Q: The target is a bacterial VOC domain-containing protein, possibly just one domain of it, and the binder is an antibody Fv.

Target sequence: MAKVIGLGGIFFKSDDPQRLAQWYKTYLQVPVENWGGAAFYLNNLMPMAATGYSVWTPMGRDTDYLHPSSKEFMFNLIVDDLNEALSQVAEGGAELLAETEDSEFGRFGWFIDPDGNKVELWQPSTQT

Starting design: VH: EVKLVESGGGLVQPGGSRKLSCAASGFIFRRYSMAWVRQAPGKGPEWVAFINFGNDEIYYADTVTGRFTISRENAKNTLYLEMSSLRSEDTAMYYCARILQLLFIPIALGYWGQGTSVTVSS VL: DVVMTQTPLSLPVSLGDQASISCRSSQSVLDSQGESYLHWYLQKPGQSPKLLIYKASNRFSGVPDRFSGSGSGTDFTLKISRVEAEDLGVYFCSQTLQYPWTFGGGTKLEIK

Here is the predicted structure of the unmutated complex.
Amino acid sequence: MAKVIGLGGIFFKSDDPQRLAQWYKTYLQVPVENWGGAAFYLNNLMPMAATGYSVWTPMGRDTDYLHPSSKEFMFNLIVDDLNEALSQVAEGGAELLAETEDSEFGRFGWFIDPDGNKVELWQPSTQT
Amino acid sequence: EVKLVESGGGLVQPGGSRKLSCAASGFIFRRYSMAWVRQAPGKGPEWVAFINFGNDEIYYADTVTGRFTISRENAKNTLYLEMSSLRSEDTAMYYCARILQLLFIPIALGYWGQGTSVTVSS
Amino acid sequence: DVVMTQTPLSLPVSLGDQASISCRSSQSVLDSQGESYLHWYLQKPGQSPKLLIYKASNRFSGVPDRFSGSGSGTDFTLKISRVEAEDLGVYFCSQTLQYPWTFGGGTKLEIK
Repeated sequence: MAKVIGLGGIFFKSDDPQRLAQWYKTYLQVPVENWGGAAFYLNNLMPMAATGYSVWTPMGRDTDYLHPSSKEFMFNLIVDDLNEALSQVAEGGAELLAETEDSEFGRFGWFIDPDGNKVELWQPSTQT
Repeated sequence: EVKLVESGGGLVQPGGSRKLSCAASGFIFRRYSMAWVRQAPGKGPEWVAFINFGNDEIYYADTVTGRFTISRENAKNTLYLEMSSLRSEDTAMYYCARILQLLFIPIALGYWGQGTSVTVSS
Repeated sequence: DVVMTQTPLSLPVSLGDQASISCRSSQSVLDSQGESYLHWYLQKPGQSPKLLIYKASNRFSGVPDRFSGSGSGTDFTLKISRVEAEDLGVYFCSQTLQYPWTFGGGTKLEIK
């Protein structure tokens, strides 16, 4: 019986894909290429003691976790330094959410990007 | 830091009802799955109920199914356990617990409150 | 249901001794990724249980390195390399692979 073995990619709509991609390239150093998107290679995560996790989970329609975004999804992006990443997107005009979270598995923060998507940033903890 | 405070316990007659509350602070409540665990005097812990973040997944121990209801109010940072048709074997310290989780992967009962005592006796 | 069996039920020690507590599950607590969902707790008198070790061998935040966990699948061990007075109490193992989540009966660590 066939099975899914991992996440291969995420594809989403944007009001202006070229402008949005450039915004992420500028303020979060997303490695946007000439085809207009980015690929993330697992070996680039090794300096962050990469956890090796990608999580896929549906949420109930009435969840408040995506608020204040009205979009049906949220991205979780791994960063090397949460405070610097939040400062950079704020410089780019993003709406920072006031909440941050320190957990056993790292630090989390949130912002609203130029398209109104809620983005969760995750700085993973070092291995213990 | 993480703080969980249970309330609503006390003495109740068999067949009676009680509603327990757990006030949570020090973390983003809506992000975490929660549980109730009880411990009868001189016994080990017994898991009672689980409520998952995001999926509205709810599970109960067989010993309480149909009699207890777990719920949460994310706007109030509060977890609840409604107990009905109480029996003497429900006598225990009731603990609220926050799940240790990686993103949304539940791992363990990470943080426990101090508990509220429920005594079912004539 | 997954039944968790701990041995010994009581473990008298002198301070500074090594202590070893066993937990056996009636069925495997190994998930599809090879992780054992077996956890260890310490309950001191008059307190709620506190998580010590999660997924067999990972120390929870703030837990001293004299605590270590080992094992996989069905057989697990908690070791305390040098017992201190603050380590006394009742130790529980627990599994969270399958509902209902279940606990062992406990091991009382006490001064002999």

How does this design sit on the target?

A: All structures and effects here come from comparing predicted interfaces, not from measurements. H: and L: mark the binder's heavy and light chains, each numbered sequentially, and residues without a prefix are the target's.

CDR-H3 lays hydrophobic side chains against Tyr53, Val55, Met59, Tyr65, Phe105, Phe108 and Trp122. CDR-H1 meets Tyr65, Phe108 and Trp110, along with the acidic Glu99, Glu101 and Glu120. CDR-H2 touches Met59 and Tyr65, while the light chain reaches Tyr53, Glu104 and Phe105. This design is the first baseline, and a candidate takes over that role only if it is predicted to bind better.

Q: Could H:Ile28 to Tyr, H:Phe104 to Tyr and L:Phe60 to Asn together weaken the interaction with the target?

A: Yes, they likely weaken it, so the baseline stays. In the baseline, H:Ile28 of CDR-H1 rests against Glu99, Glu101 and Trp110, H:Phe104 of CDR-H3 against Met59 and Tyr65, and L:Phe60 of CDR-L2 against Glu104. The candidate has no reliable placement, so its contacts are unknown. The tyrosines add bulk and the asparagine removes a ring, but no single replacement can be blamed.

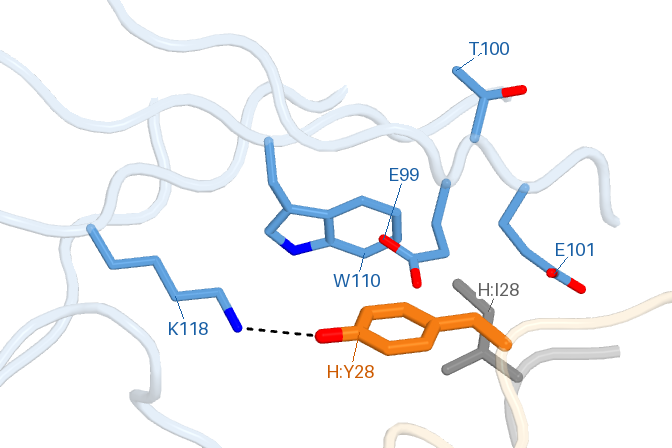
H:Ile28 to Tyr near Glu99, Glu101 and Trp110, with the old side chain gray, the new one orange and target residues blue. Throughout, dashed lines are the polar contacts of just the one model drawn; the discussion ignores those that don't recur across predictions.

Q: Briefly: H:Arg30 to Tyr and binding?

A: No real effect is predicted, and the baseline keeps arginine. This CDR-H1 residue touches Tyr65 and forms a salt bridge with Glu99, but sits near the like charge of Lys118. Tyrosine gives up the bridge, lies against Asp64 and Tyr65, and hydrogen-bonds to Lys118. Elsewhere, H:Asn74 gains a hydrogen bond to Asp64 and L:Lys55 loses its bond to Tyr53. The gains and losses seem to cancel.

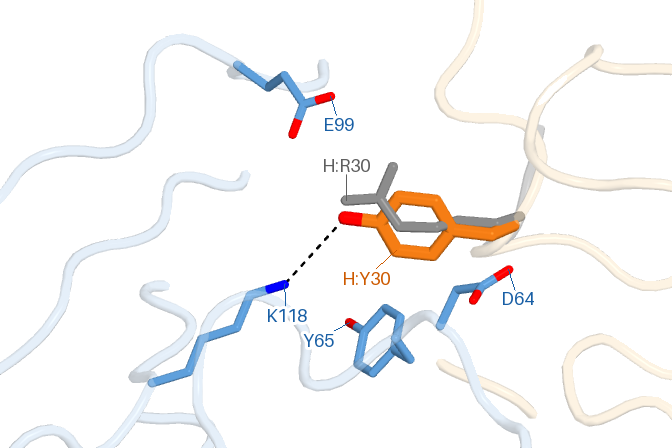
H:Arg30 to Tyr beside Asp64, Tyr65, Glu99 and Lys118.

Q: How's binding affected by H:Tyr32 to Leu, H:Gln101 to Val and H:Phe104 to Leu?

A: Negatively, by prediction, so none is kept. H:Tyr32 in CDR-H1 leans on Glu101 and hydrogen-bonds to it, whereas leucine has no hydroxyl and only grazes it. In CDR-H3, H:Leu104 retains Tyr65 but loses Met59, and H:Val101 brushes Phe105 just as glutamine does. H:Ile28 also stops resting on Glu101, though the light chain gains contacts with Glu104. A looser hold on Glu101 and Met59 may explain the decline, but the replacements can't be separated.

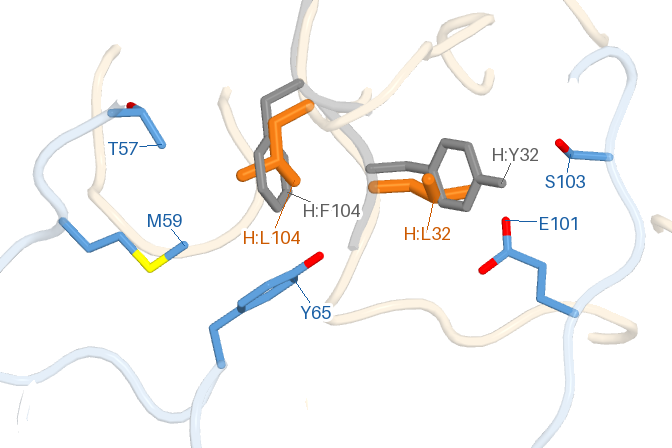
H:Phe104 to Leu and H:Tyr32 to Leu, with Met59, Tyr65 and Glu101.

Q: Statement: H:Leu102 to Pro would impair recognition of the target. True?

A: True, recognition is predicted to be severely impaired, and the baseline stands. This CDR-H3 leucine nestles among the rings of Tyr53, Phe105 and Trp122. With proline, no trustworthy arrangement of the complex emerges. Proline has less reach, lacks a backbone NH and restricts the chain's shape, so it may both vacate the aromatic patch and distort the loop.

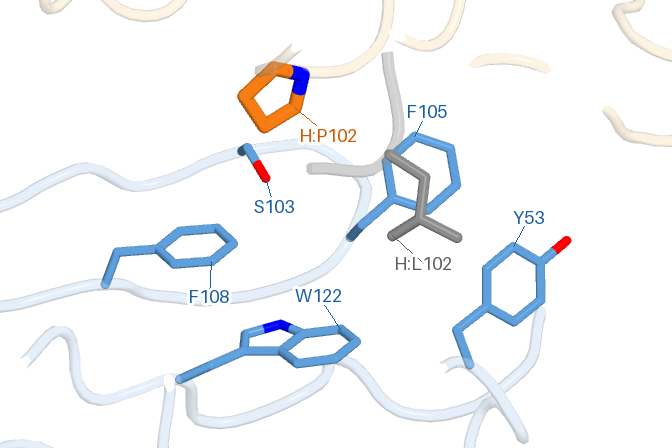
H:Leu102 to Pro, overlaid on the baseline's pose near Tyr53, Phe105 and Trp122.

Q: After H:Arg31 to Met, how well does this binder bind?

A: Probably better than before, and this candidate becomes the baseline. The CDR-H1 arginine forms a salt bridge with Glu120 and a hydrogen bond with Tyr65, while lying against Tyr65, Phe108 and Trp110. Methionine gives up those polar links, keeps the aromatic contacts and adds Glu101. A flexible, uncharged chain seems to suit this ring-lined spot, perhaps because the salt bridge doesn't repay the cost of drawing a charge out of water.

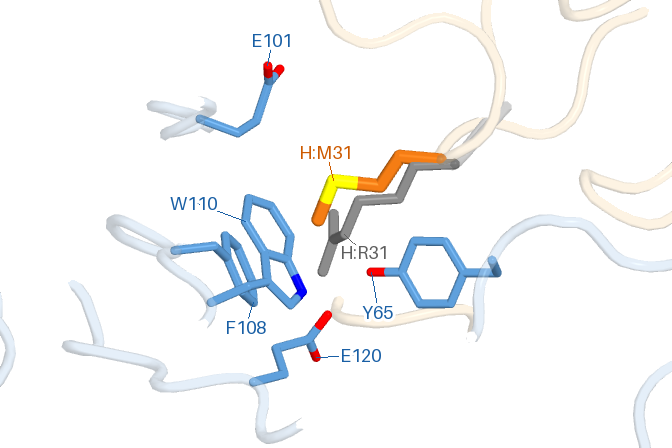
H:Arg31 to Met among Tyr65, Glu101, Phe108, Trp110 and Glu120.

Q: Any binding benefit from H:Ile28 to Leu?

A: No predicted benefit and no harm, so the baseline keeps isoleucine. Leucine still rests against Glu99 and Trp110, though no longer against Glu101. The hydrogen bond to Glu101 survives, which makes sense because it involves the backbone. Either of these similarly sized aliphatic side chains appears to serve.

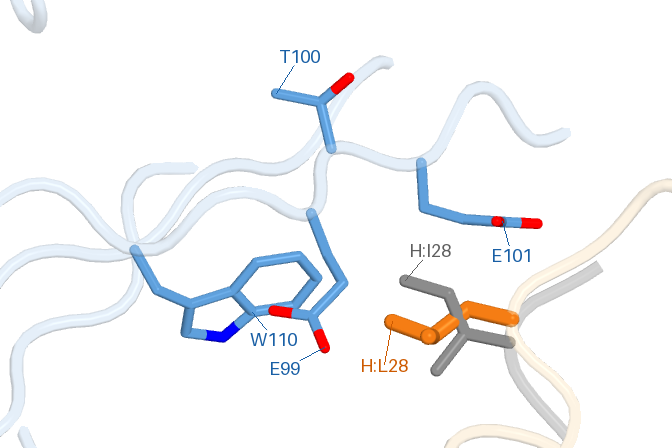
H:Ile28 to Leu next to Glu99, Glu101 and Trp110.

Q: With H:Met31 now in place, could H:Arg30 to Tyr weaken the interaction?

A: Unlikely; it should stay similar, and the baseline is unchanged. Tyrosine again trades the Glu99 salt bridge and the nearby like charge of Lys118 for contact with Asp64 and Tyr65. This time it has no hydrogen bond to Lys118, and H:Asp56 loses its bond to the Gly60 backbone. In both backgrounds, the salt bridge looks replaceable.

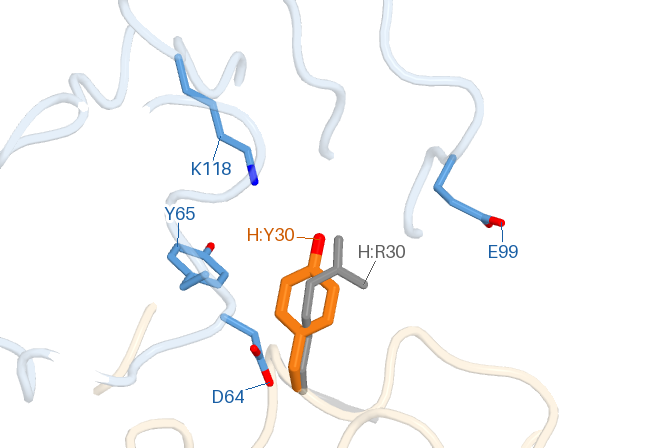
H:Arg30 to Tyr, shown with Asp64, Tyr65, Glu99 and Lys118.

Q: Briefly: H:Phe53 to Val and binding?

A: Little predicted effect, so phenylalanine stays. Its ring in CDR-H2 lies against Met59, which the shorter valine hardly reaches. Meanwhile H:Asn74 comes up against Asp64 and H:Phe104 against Thr57. Either these contacts compensate or the ring contributes little to begin with.

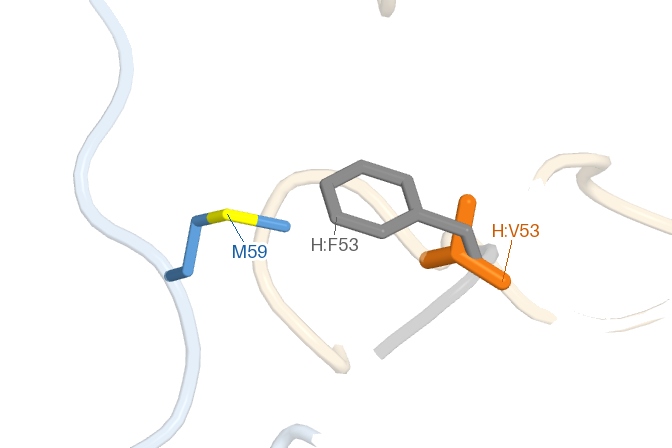
H:Phe53 to Val beside Met59.

Q: How's binding affected by H:Phe27 to Met, H:Tyr32 to Asn and H:Leu103 to Asn?

A: Very negatively, in the prediction, and the baseline holds. H:Phe27 in CDR-H1 only skims Glu101, H:Tyr32 hydrogen-bonds to it, and H:Leu103 in CDR-H3 sits against Val55, Phe108 and Trp122. The candidate cannot be placed with confidence. A polar amide would be a poor match for that hydrophobic patch, and asparagine has much less reach than tyrosine, but any of these replacements could contribute.

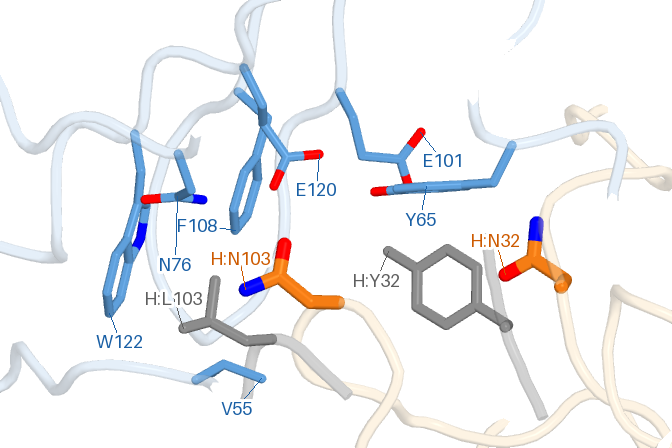
H:Leu103 to Asn and H:Tyr32 to Asn, with Val55, Glu101, Phe108 and Trp122.

Q: Statement: H:Ile105 to Val would impair recognition of the target. True?

A: Not true; recognition is expected to improve, and valine joins H:Met31 in the new baseline. The CDR-H3 isoleucine touches Tyr53 and Val55, while valine, a carbon smaller, keeps only Tyr53. However, H:Leu102 gains a backbone hydrogen bond to Tyr53, and H:Arg30 settles against Tyr65, although H:Asp56 loses its bond to Gly60. Trimming the side chain may let the loop seat more comfortably, so the benefit could lie in what its neighbors do.

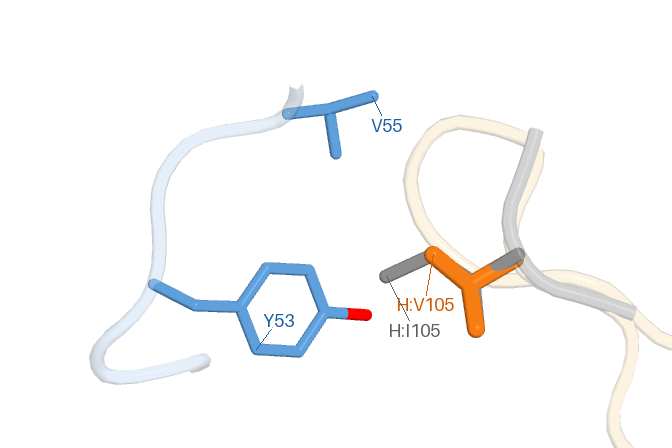
H:Ile105 to Val near Tyr53 and Val55.

Q: After H:Phe27 to Pro, H:Tyr32 to Asn and H:Asn55 to Asp, how well does this binder bind?

A: Probably far less well than before, so all are dropped. In the baseline, H:Phe27 grazes Glu101, H:Tyr32 bonds to it, and H:Asn55 in CDR-H2 has no lasting target contact. The candidate yields no dependable pose. Proline could reshape CDR-H1, and aspartate adds negative charge toward an acidic target. Losing H:Tyr32 again accompanies a decline, which is suggestive, but it has not been replaced alone.

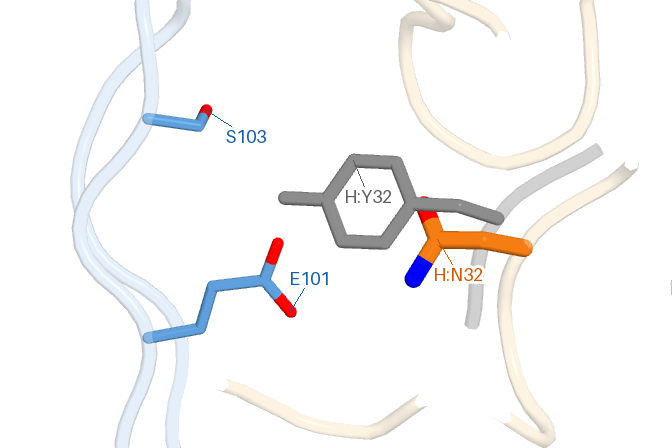
H:Tyr32 to Asn near Glu101 and Ser103.

Q: Any binding benefit from H:Met31 to Ile?

A: None. It's a predicted liability, and methionine stays. Isoleucine keeps Tyr65 and Trp110 but loses Glu101 and Phe108. H:Arg30 also slips off Tyr65, while H:Asp56 regains its bond to Gly60. Being hydrophobic is apparently not enough here: the long, unbranched methionine reaches Phe108, and the shorter, branched isoleucine does not.

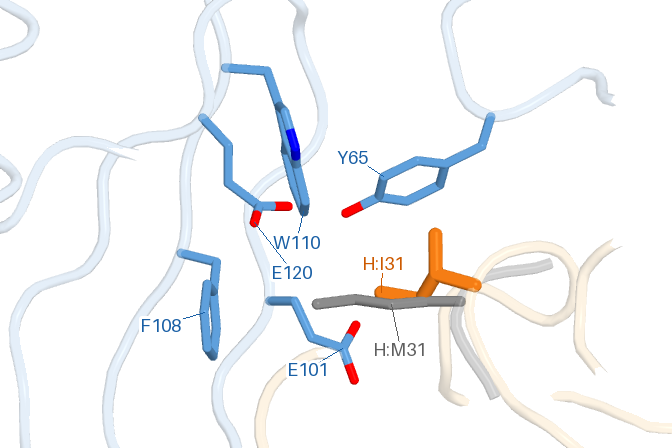
H:Met31 to Ile with Tyr65, Glu101, Phe108 and Trp110.

Q: Could H:Ile28 to Leu, H:Arg30 to Lys and H:Phe104 to His together weaken the interaction?

A: Unlikely; they should strengthen it, and all pass into the baseline. H:Leu28 preserves isoleucine's contacts. H:Lys30 keeps Tyr65 and the Glu99 salt bridge, remains near Lys118, and lets go of Asp64. H:His104 lies against Tyr65 as phenylalanine does, but also touches and hydrogen-bonds to Glu120. Elsewhere, H:Tyr32 gains a hydrogen bond to Ser103, H:Phe53 meets Tyr65 and H:Asp56 meets Met59, while H:Met31 leaves Tyr65 and H:Tyr111 loses its bond to Glu104.

Histidine offers both a flat ring and a hydrogen-bond donor, which plausibly suits a site between a tyrosine and a glutamate. Still, the gain belongs to the combination, since only the leucine has been seen alone, with little effect on an earlier baseline.

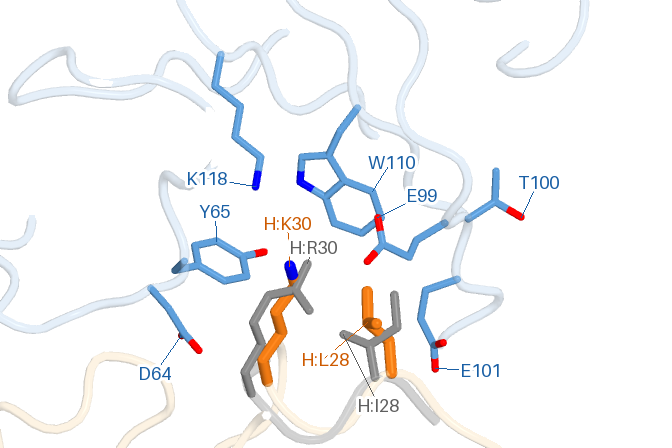
H:Ile28 to Leu and H:Arg30 to Lys, with Tyr65, Glu99, Glu101, Trp110 and Lys118.

Q: Briefly: H:Gly54 to Asp and binding?

A: It is predicted to impair it, so glycine remains. This CDR-H2 glycine lightly touches Met59, Gly60 and Thr63. Aspartate presses against Thr63 and hydrogen-bonds to it and to the Gly60 backbone, and H:Asp56 bonds to Gly60 too. But H:His104 switches its hydrogen bond from Glu120 to Tyr65, H:Tyr32 loses Ser103, and H:Asp56 leaves Met59. Making room for a charged side chain may shift the binder enough to outweigh the local gains.

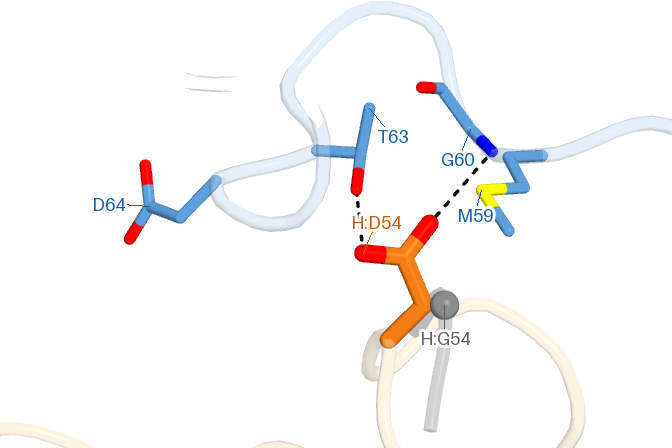
H:Gly54 to Asp beside Met59, Gly60, Thr63 and Asp64.

Q: How's binding affected by L:Glu35 to Gln?

A: It isn't, really, according to the prediction, and the baseline keeps glutamate. Neither side chain at this CDR-L1 position makes steady contact with the target. H:Val105 picks up Val55, but removing a charge away from the contact surface seems to matter little.

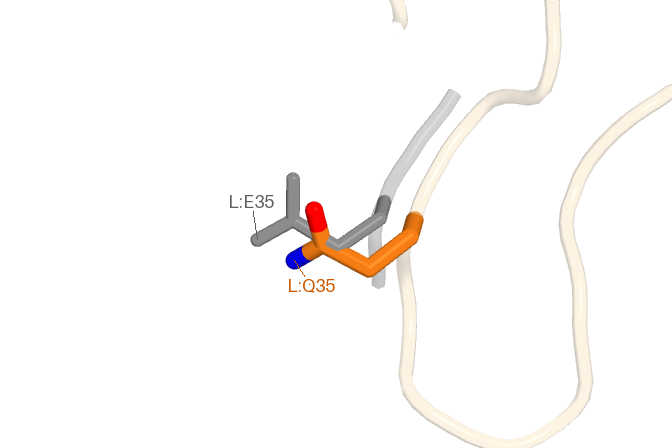
L:Glu35 to Gln, with no target residue close enough to be drawn.

Q: Which design comes out best overall?

A: The one carrying H:Ile28 to Leu, H:Arg30 to Lys, H:Arg31 to Met, H:Phe104 to His and H:Ile105 to Val. It is predicted to bind far better than the starting design, though its modelled interface is only moderately confident.

Final design: VH: EVKLVESGGGLVQPGGSRKLSCAASGFLFKMYSMAWVRQAPGKGPEWVAFINFGNDEIYYADTVTGRFTISRENAKNTLYLEMSSLRSEDTAMYYCARILQLLHVPIALGYWGQGTSVTVSS VL: DVVMTQTPLSLPVSLGDQASISCRSSQSVLDSQGESYLHWYLQKPGQSPKLLIYKASNRFSGVPDRFSGSGSGTDFTLKISRVEAEDLGVYFCSQTLQYPWTFGGGTKLEIK

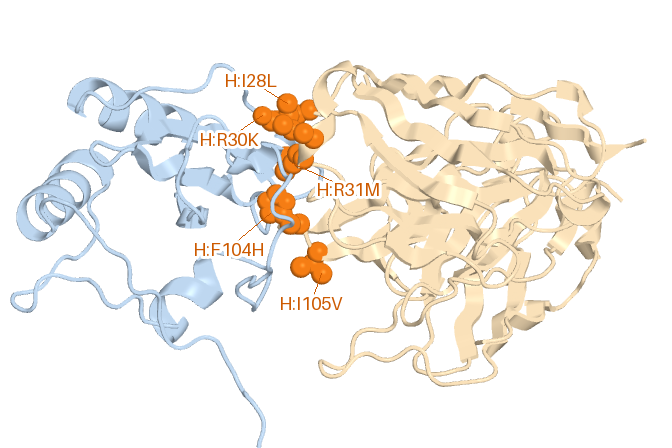
The whole final complex, with the target pale blue, the binder pale orange and the side chains that differ from the start as orange spheres.

Q: What does this target want from a binder?

A: The predictions favor an interface carried by CDR-H3 and CDR-H1. Aliphatic H:Leu102 and H:Leu103 cover the patch formed by Tyr53, Val55, Phe105, Phe108 and Trp122, with H:Leu100 and H:Ile107 flanking Phe105 and the compact H:Val105 beside Tyr53. At H:31, they favor a long, flexible, uncharged side chain that reaches Phe108 and Trp110.

Around that core, the favored design answers the target's glutamates with H:Tyr32 at Glu101, H:Arg98 at Glu104 and H:His104 at Glu120, though none of these is tested alone. There is more freedom at H:28 (isoleucine or leucine), H:30 (arginine, tyrosine or apparently lysine) and H:53 (phenylalanine or valine).

The predictions argue against proline at H:102, isoleucine or arginine at H:31, and aspartate at H:54. Less directly, they discourage removing H:Tyr32 or making H:103 polar. An added hydrogen bond or salt bridge appears worthwhile only when the rest of the interface stays well seated.